Biochemist: How does the starting antibody Fv sit on its target, the fungal protein cerato-platanin?

Target: MKFSILPMIASAMAVSISYDPIYAADLSMGSVACSNGDHGLMAQYPTLGEVPGFPNVGGIPDIAGWDSPSCGTCWKVTIPNGNSIFIRGVDSGRGGFNVNPTAFTKLVGSTEAGRVDNVNYVQVDLSNCINGAN

Starting design: VH: QVQLVQSGAEVKKPGASVKVSCKASGYTSKNYFMNWMRQAPGQGLEWMGWIVPLNGKTKYADKFQGRVTFTLDTSISTAYMELSRLRSDDTAVYYCAREGDFTSGIPYWGQGTLVTVSS VL: DVVMTQSPLSLPVTLGQPASISCRSSQSLLYSKRYILFHWYLQKPGQSPQLLIYKVSNRASGVPDRFSGSGSGTDFTLKISRVEAEDVGVYYCMQTVAPPYTFGQGTKLEIK

Predicted complex (target, then binder):
């Protein structure tokens, strides 16, 4: 019997998006949650800049810690003004999104706010992070 | 539970080679580095290098470069360390050891394999 | 290569008394601007080394809370609040910041 239902339930929890300069191209993937283990990305991509989807990468809420099953997944993040971006998860976001500053600036317009509250987010197909219209 | 079981003790003459095996169980991922260490009698611990089971990449400590080879047989979950051109100061207990998460040190050690090199 | 220097190398201790072991690295052990990759191991007589403390101060699974680690920069300390007979062995510090991974010379803890 085939399962044919595809709807994603958008999170009802209030989360924020922020940025961190640590998520630069030269960051070792050994230092993020998605390093080694069953779901890690480090063996394929030793540095963050080598991860397909860079610079639109960072910590995401669904990655609670090391070797999360959500490592490498793609998320559409929408802020209250309606702008959106696709973020590929490589690290724990400690309850939110914490992303490369270039990705934040593309989404928000500048880094002056530091953080944007009340974002909506939903998991999407990985192609949006790698080949999508960011 | 992660377990690393090594091959038995060996006695070798100078100039020979030795190949120590390390059979791994209790996990399936190929993304964990397998390290090799040794300890001469009454001496401290010395890192020899590592191998990445996913892609076979190796890193050898400079002291052993050219004399040591790490290999894998993934069909039987076994790593190998071969040390050639043995000399008396290669007498040591040899350990395989697997990392935990990449930043948490190296928690899983085999029982050790004594290699004695004597004329 | 990163040099790890332990002191003391021999540490006789009375049961129930505290013990302290120091380790100094020749360079910073900060990895990728995030973590200090400095660890302590205990090798009991006739056994393989066992991980005791990782990343300066985190106790490995099953390690009693009488063991504590601290340090910053290049200076690190392992403390045992009350030494027990099972604590006998050789203690090693280790860095995993950069290959070759290196150990201190070891500190032999004995009950006197």
């Amino acid at each position: 019997m085939k399962f044919s239902i595809l709807p994603m339930i958008a999170s009802a929890m209030a989360v924020s998006i922020s940025y961190d300069p640590i998520y630069a191209a030269d960051l070792s993937m050994g230092s993020v949650a998605c390093s080694n283990g069953d779901h890690g990305l480090m063996a394929q991509y030793p540095t963050l800049g080598e991860v397909p989807g860079f610079p639109n990468v960072g910590g995401i809420p669904d990655i609670a810690g090391w070797d999360s099953p959500s490592c490498g997944t793609c998320w559409k993040v929408t802020i209250p003004n309606g702008n959106s971006i696709f973020i590929r998860g490589v690290d724990s976001g400690r309850g939110g999104f914490n992303v490369n500053p270039t990705a934040f600036t593309k989404l928000v317009g500048s880094t002056e706010a530091g953080r944007v509250d009340n974002v909506n987010y939903v998991q999407v197909d990985l192609s949006n992070c790698i080949n999508g219209a960011n | 539970q992660v377990q690393l079981v090594q091959s038995g003790a060996e006695v070798k003459k100078p100039g020979a080679s030795v190949k120590v095996s390390c059979k791994a169980s209790g996990y399936t991922s190929k993304n964990y580095f397998m390290n090799w260490m040794r300890q001469a009698p009454g001496q401290g611990l010395e890192w020899m290098g590592w191998i990445v089971p996913l892609n076979g990449k190796t890193k050898y400590a400079d002291k052993f470069q050219g004399r040591v080879t790490f290999t894998l047989d993934t069909s039987i979950s076994t790593a190998y360390m071969e040390l050639s051109r043995l000399r008396s100061d290669d007498t040591a207990v040899y350990y395989c050891a697997r990392e935990g998460d990449f930043t948490s040190g190296i928690p899983y050690w085999g029982q050790g394999t004594l290699v004695t090199v004597s004329s | 290569d990163v040099v790890m220097t332990q002191s003391p190398l021999s540490l006789p201790v009375t049961l129930g008394q505290p013990a302290s072991i120091s380790c100094r690295s020749s360079q910073s052990l900060l990895y990728s601007k995030r973590y200090i990759l400095f660890h302590w191991y205990l090798q009991k007589p006739g056994q393989s080394p066992q991980l005791l403390i990782y990343k300066v101060s985190n106790r490995a699974s099953g390690v009693p809370d009488r063991f504590s680690g601290s340090g910053s920069g290049t200076d690190f300390t392992l403390k045992i609040s009350r030494v027990e007979a099972e604590d006998v062995g050789v203690y090693y510090c280790m860095q995993t910041v950069a290959p070759p991974y290196t150990f201190g010379q070891g500190t032999k803890l004995e009950i006197k």

Structural biologist: Every structure and binding effect here is computed, not measured. Numbering is sequential along each chain. Heavy-chain CDR-H1 and CDR-H3 gather around the target loop carrying N36, G37 and D38, and also reach target M42 and W66. Light-chain CDR-L1 covers the target's helical G30 and S31, along with its I22, S28 and D91.

Biochemist: The first trial is G to D at heavy-chain position 100. True or false: the variant binds less tightly than the starting design.

Structural biologist: True, it is predicted to bind far less tightly. The backbone of this CDR-H3 glycine hydrogen-bonds to target N36, whereas the variant has no reliable placement. An added side chain may crowd the site or strain the loop.

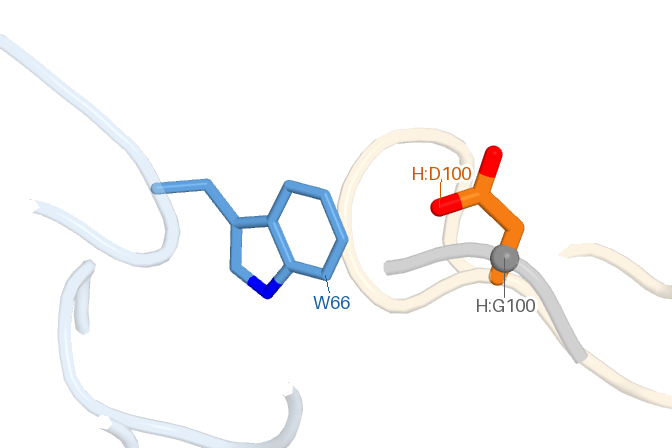
G to D at heavy-chain position 100, overlaid on the earlier pose near target W66, with the old residue gray, the new orange and the target blue. Dashes in these pictures mark polar contacts in a single prediction; some don't hold up in repeat predictions, and the text doesn't count them.

Biochemist: Will S to D at heavy-chain position 29 let the antibody engage more strongly?

Structural biologist: No, much less strongly, by prediction. This CDR-H1 serine hydrogen-bonds to target D38 and the backbone of target G37. With aspartate the pose is uncertain, plausibly because a hydrogen-bond donor gives way to a negative charge beside another acid.

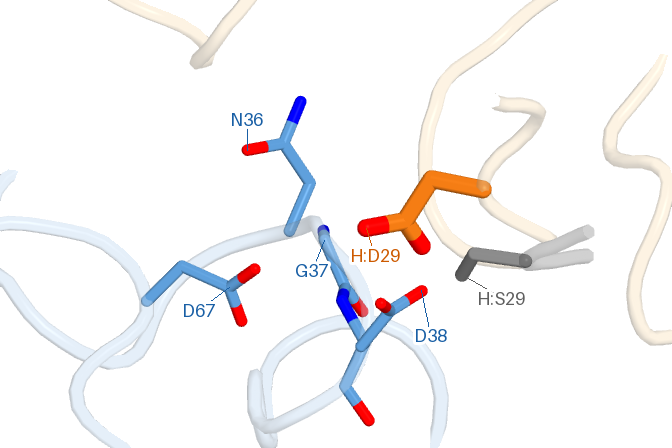
S to D at heavy-chain position 29, overlaid on the earlier pose near target G37 and D38.

Biochemist: Gain, loss or no change from R to G at light-chain position 34?

Structural biologist: A large predicted loss. The CDR-L1 arginine lies against target I22 and S31, hydrogen-bonds to the latter's backbone and forms a salt bridge with target D91. Glycine has no side chain to do that work, and no convincing complex emerges.

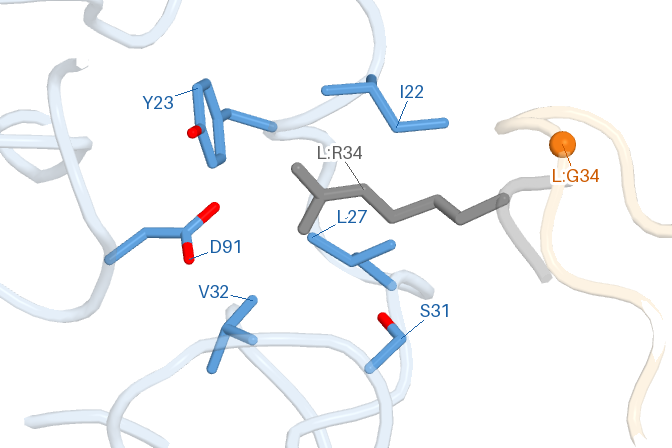
R to G at light-chain position 34, overlaid on the earlier pose near target I22, S31 and D91.

Biochemist: Does R to L at light-chain position 34 reduce affinity?

Structural biologist: Yes, predicted affinity falls sharply, and the pose is again unresolved. Leucine offers nonpolar bulk but cannot pair with target D91. Together with the glycine result, this suggests that arginine's charge, reach and hydrogen bonding matter.

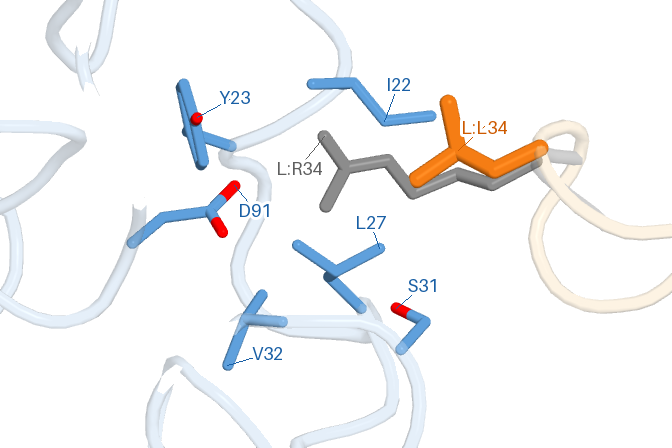
R to L at light-chain position 34, overlaid on the earlier pose near target I22, S31 and D91.

Biochemist: True or false: N to T at heavy-chain position 31 loosens binding.

Structural biologist: True, modelled binding is far weaker. In CDR-H1, the asparagine rests against target N36 and G37 and hydrogen-bonds to the latter's backbone. The variant cannot be placed with confidence; threonine, shorter and branched, may not reach that backbone.

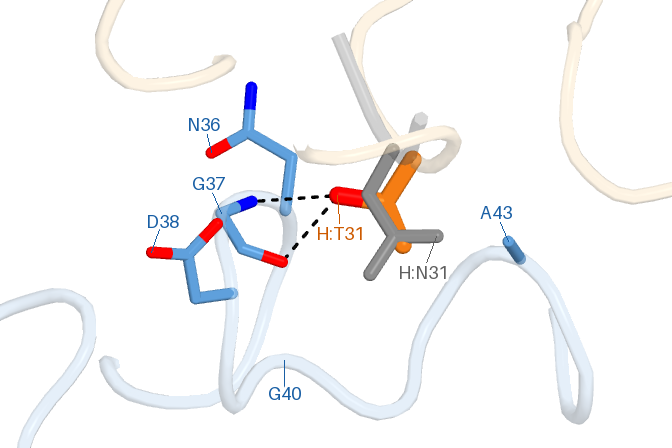
N to T at heavy-chain position 31, with target N36, G37 and G40.

Biochemist: Will K to D at light-chain position 33 strengthen engagement?

Structural biologist: No, it is expected to weaken greatly. This CDR-L1 lysine leans on target I22, while aspartate leaves the pose in doubt. Lysine's long hydrocarbon stem probably suits isoleucine better than a short acid does, though the charge reversal could also contribute.

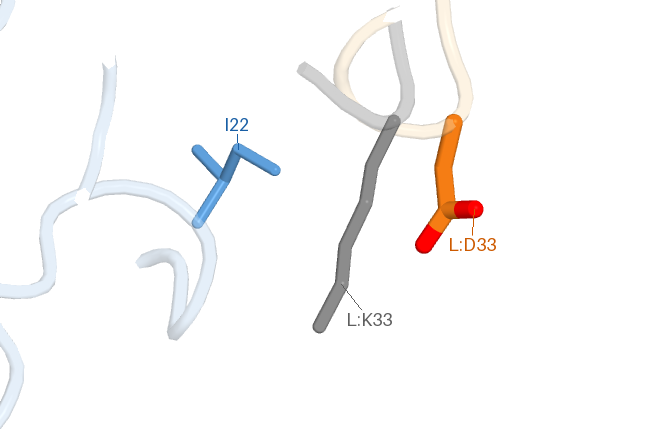
K to D at light-chain position 33, overlaid on the earlier pose near target I22.

Biochemist: G to F at heavy-chain position 100: gain, loss or no change?

Structural biologist: A large computed loss. Glycine's backbone bond to target N36 gives way to an uncertain complex once more. Since an acid and an aromatic both fare badly, the likely constraint is space or backbone shape. The starting design remains the incumbent.

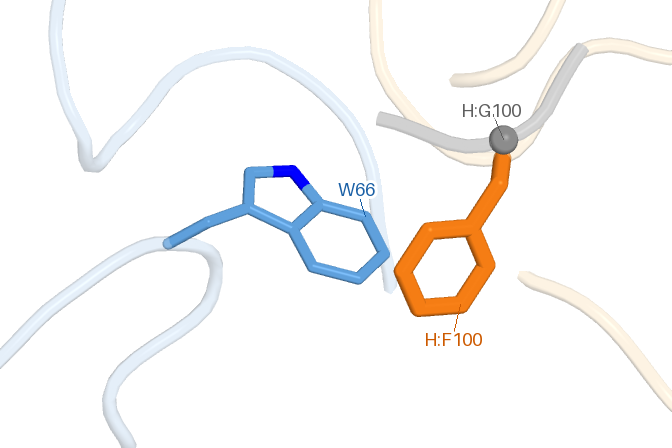
G to F at heavy-chain position 100, overlaid on the earlier pose near target W66.

Biochemist: Does T to V at heavy-chain position 103 reduce affinity?

Structural biologist: No, it raises predicted affinity, and the variant becomes the incumbent. This CDR-H3 substitution swaps a hydroxyl for a methyl, and either residue only grazes target G30, so direct contact doesn't explain the gain. Elsewhere, heavy-chain L54 now meets target A43, and heavy-chain N55 hydrogen-bonds to that alanine's backbone. Heavy-chain F102 trades target G30 and M42 for S31, and heavy-chain S29 loses its hydrogen bond to target D38. The benefit may come from drawing in CDR-H2.

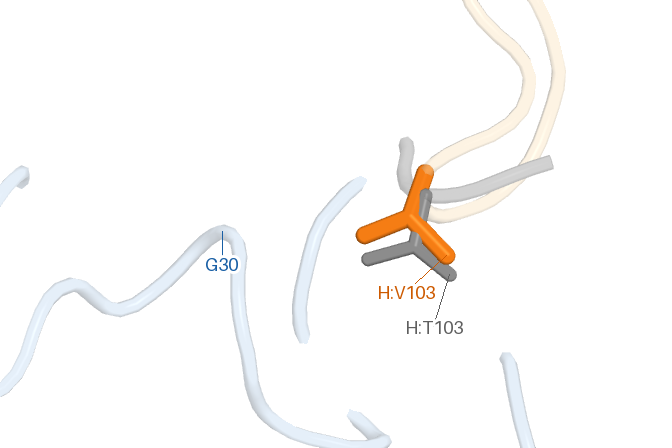
T to V at heavy-chain position 103, with target G30.

Biochemist: True or false: with E to H at heavy-chain position 99, the variant binds less tightly than the incumbent.

Structural biologist: False; it is predicted to bind more tightly, so this substitution is carried forward too. The CDR-H3 glutamate hydrogen-bonds to target N36, which histidine merely brushes. However, heavy-chain N31 gains a hydrogen bond to the backbone of target G40, and heavy-chain F102 returns to target G30 and M42, leaving target S31, V32 and W66. Removing a charge that is costly to bury may let the neighbors settle better.

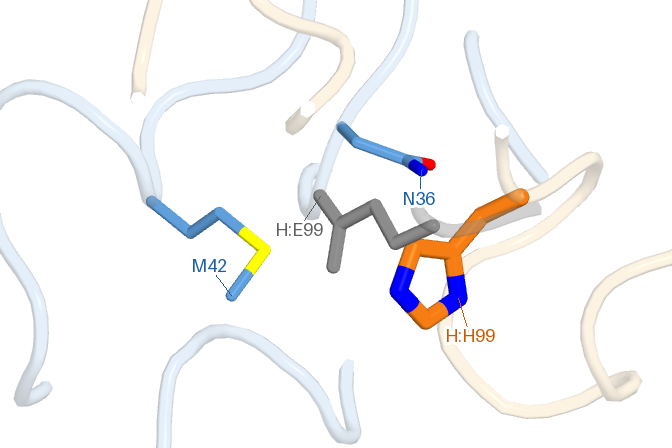
E to H at heavy-chain position 99, with target N36 and M42.

Biochemist: Will F to P at heavy-chain position 102 give a stronger hold?

Structural biologist: No, a far weaker one is predicted. This CDR-H3 phenylalanine contacts target G30 and M42, and its backbone hydrogen-bonds to target N36. Proline lacks both the aromatic ring and a backbone amide hydrogen, which may be why no dependable pose appears.

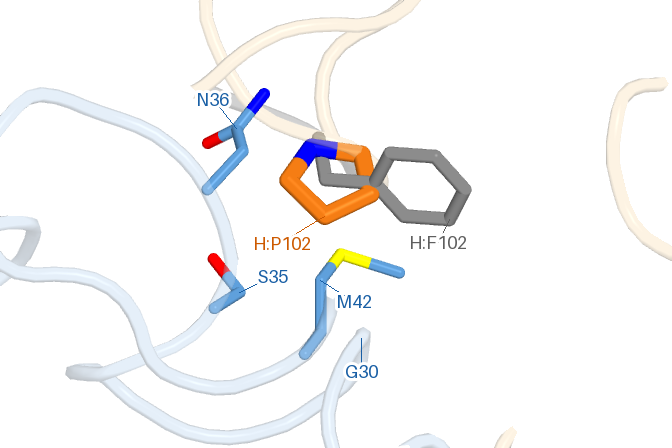
F to P at heavy-chain position 102, overlaid on the earlier pose near target G30, N36 and M42.

Biochemist: Gain, loss or no change from F to V at heavy-chain position 102?

Structural biologist: A large predicted loss. Valine touches target G30, N36 and M42, but the backbone hydrogen bond disappears. Heavy-chain N31, F33 and L54 also lose their contacts with target G40, M42 and A43, respectively. A new salt bridge from light-chain K33 to target D26 apparently cannot compensate.

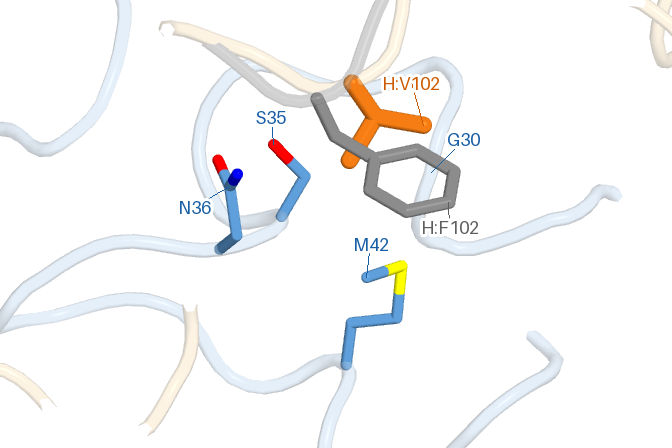
F to V at heavy-chain position 102, with target G30, N36 and M42.

Biochemist: Does Y to T at heavy-chain position 32 reduce affinity?

Structural biologist: Yes, computed affinity drops, though less steeply than in the previous trial. The CDR-H1 tyrosine lies against target N36, G37 and W66; threonine only skims the first two. Heavy-chain Y27 gains hydrogen bonds to target D67 and the backbone of target D38, but heavy-chain F33 leaves target M42, and heavy-chain L54 leaves target A43 and Q44. The ring probably fills space that threonine cannot.

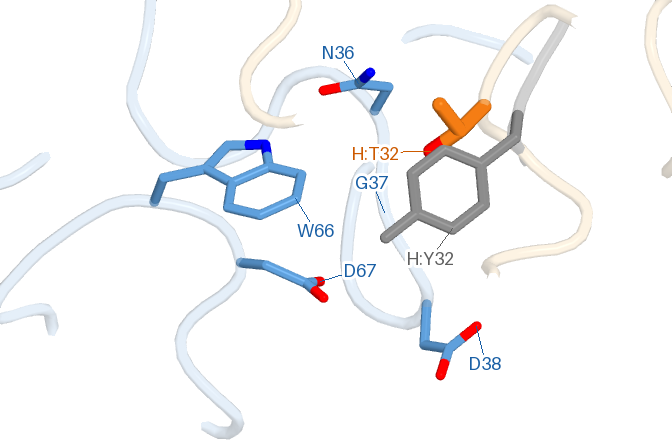
Y to T at heavy-chain position 32, with target N36, G37 and W66.

Biochemist: True or false: F to I at heavy-chain position 102 weakens the incumbent's binding.

Structural biologist: True, and by a wide predicted margin. Isoleucine keeps the contacts with target G30 and M42, and even the backbone bond to target N36. Yet heavy-chain Y32, L54 and N55 lose contacts with target N36, Q44 and A43, respectively. Considering proline and valine too, that bond seems insufficient; phenylalanine's flat ring may help seat the wider interface.

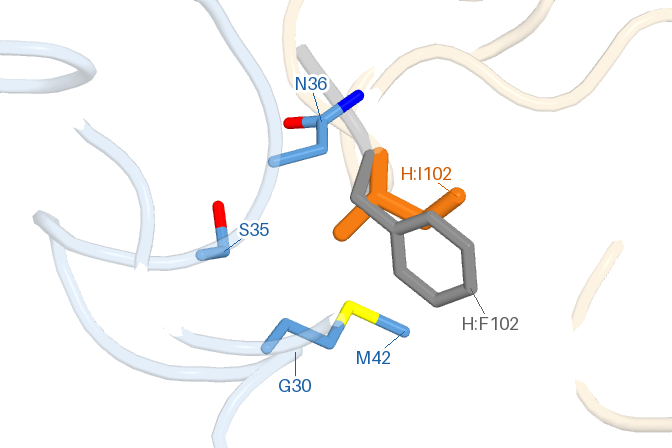
F to I at heavy-chain position 102, with target G30, N36 and M42.

Biochemist: Will L to H at heavy-chain position 54 let the antibody engage more strongly?

Structural biologist: No, modelled engagement is far weaker. The CDR-H2 leucine nestles against target A43 and Q44, whereas histidine finds no lasting contact. The pose shifts, and heavy-chain N31 and N55 lose their hydrogen bonds to the target backbone at G40 and A43. A polar ring seems a poor match for this patch.

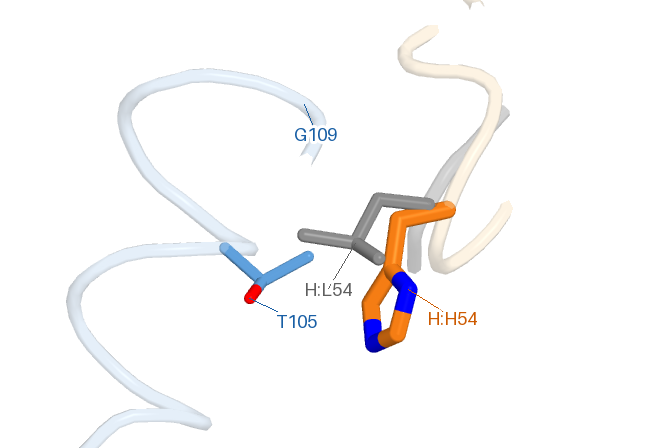
L to H at heavy-chain position 54, with the earlier antibody overlaid on the new pose and target T105 and G109 drawn.

Biochemist: Which design is best overall?

Structural biologist: The one combining T to V at heavy-chain position 103 with E to H at heavy-chain position 99. It is predicted to bind far better than the start, with a confidently modelled interface.

Final design: VH: QVQLVQSGAEVKKPGASVKVSCKASGYTSKNYFMNWMRQAPGQGLEWMGWIVPLNGKTKYADKFQGRVTFTLDTSISTAYMELSRLRSDDTAVYYCARHGDFVSGIPYWGQGTLVTVSS VL: DVVMTQSPLSLPVTLGQPASISCRSSQSLLYSKRYILFHWYLQKPGQSPQLLIYKVSNRASGVPDRFSGSGSGTDFTLKISRVEAEDVGVYYCMQTVAPPYTFGQGTKLEIK

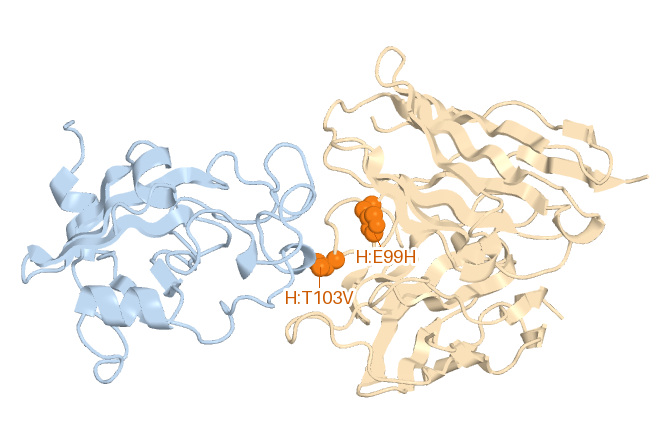
The final complex, target pale blue and antibody pale orange, with the substituted heavy-chain H99 and V103 as orange spheres.

Biochemist: What does this target want from a binder?

Structural biologist: The predictions favor a close fit around target N36 and G37: glycine at heavy-chain position 100, aromatic rings at heavy-chain positions 32 and 102, and neutral hydrogen bonders in heavy-chain S29 and N31. They also favor nonpolar heavy-chain L54 against target A43 and Q44, and long, positive light-chain K33 and R34 by target I22, with the arginine reaching target D91. Histidine and valine are preferred at heavy-chain positions 99 and 103, seemingly through their effects on other residues. The things to avoid are acids at heavy-chain position 29 or light-chain position 33, added bulk at the glycine, a polar ring in place of the leucine, and smaller replacements for the aromatics or the arginine.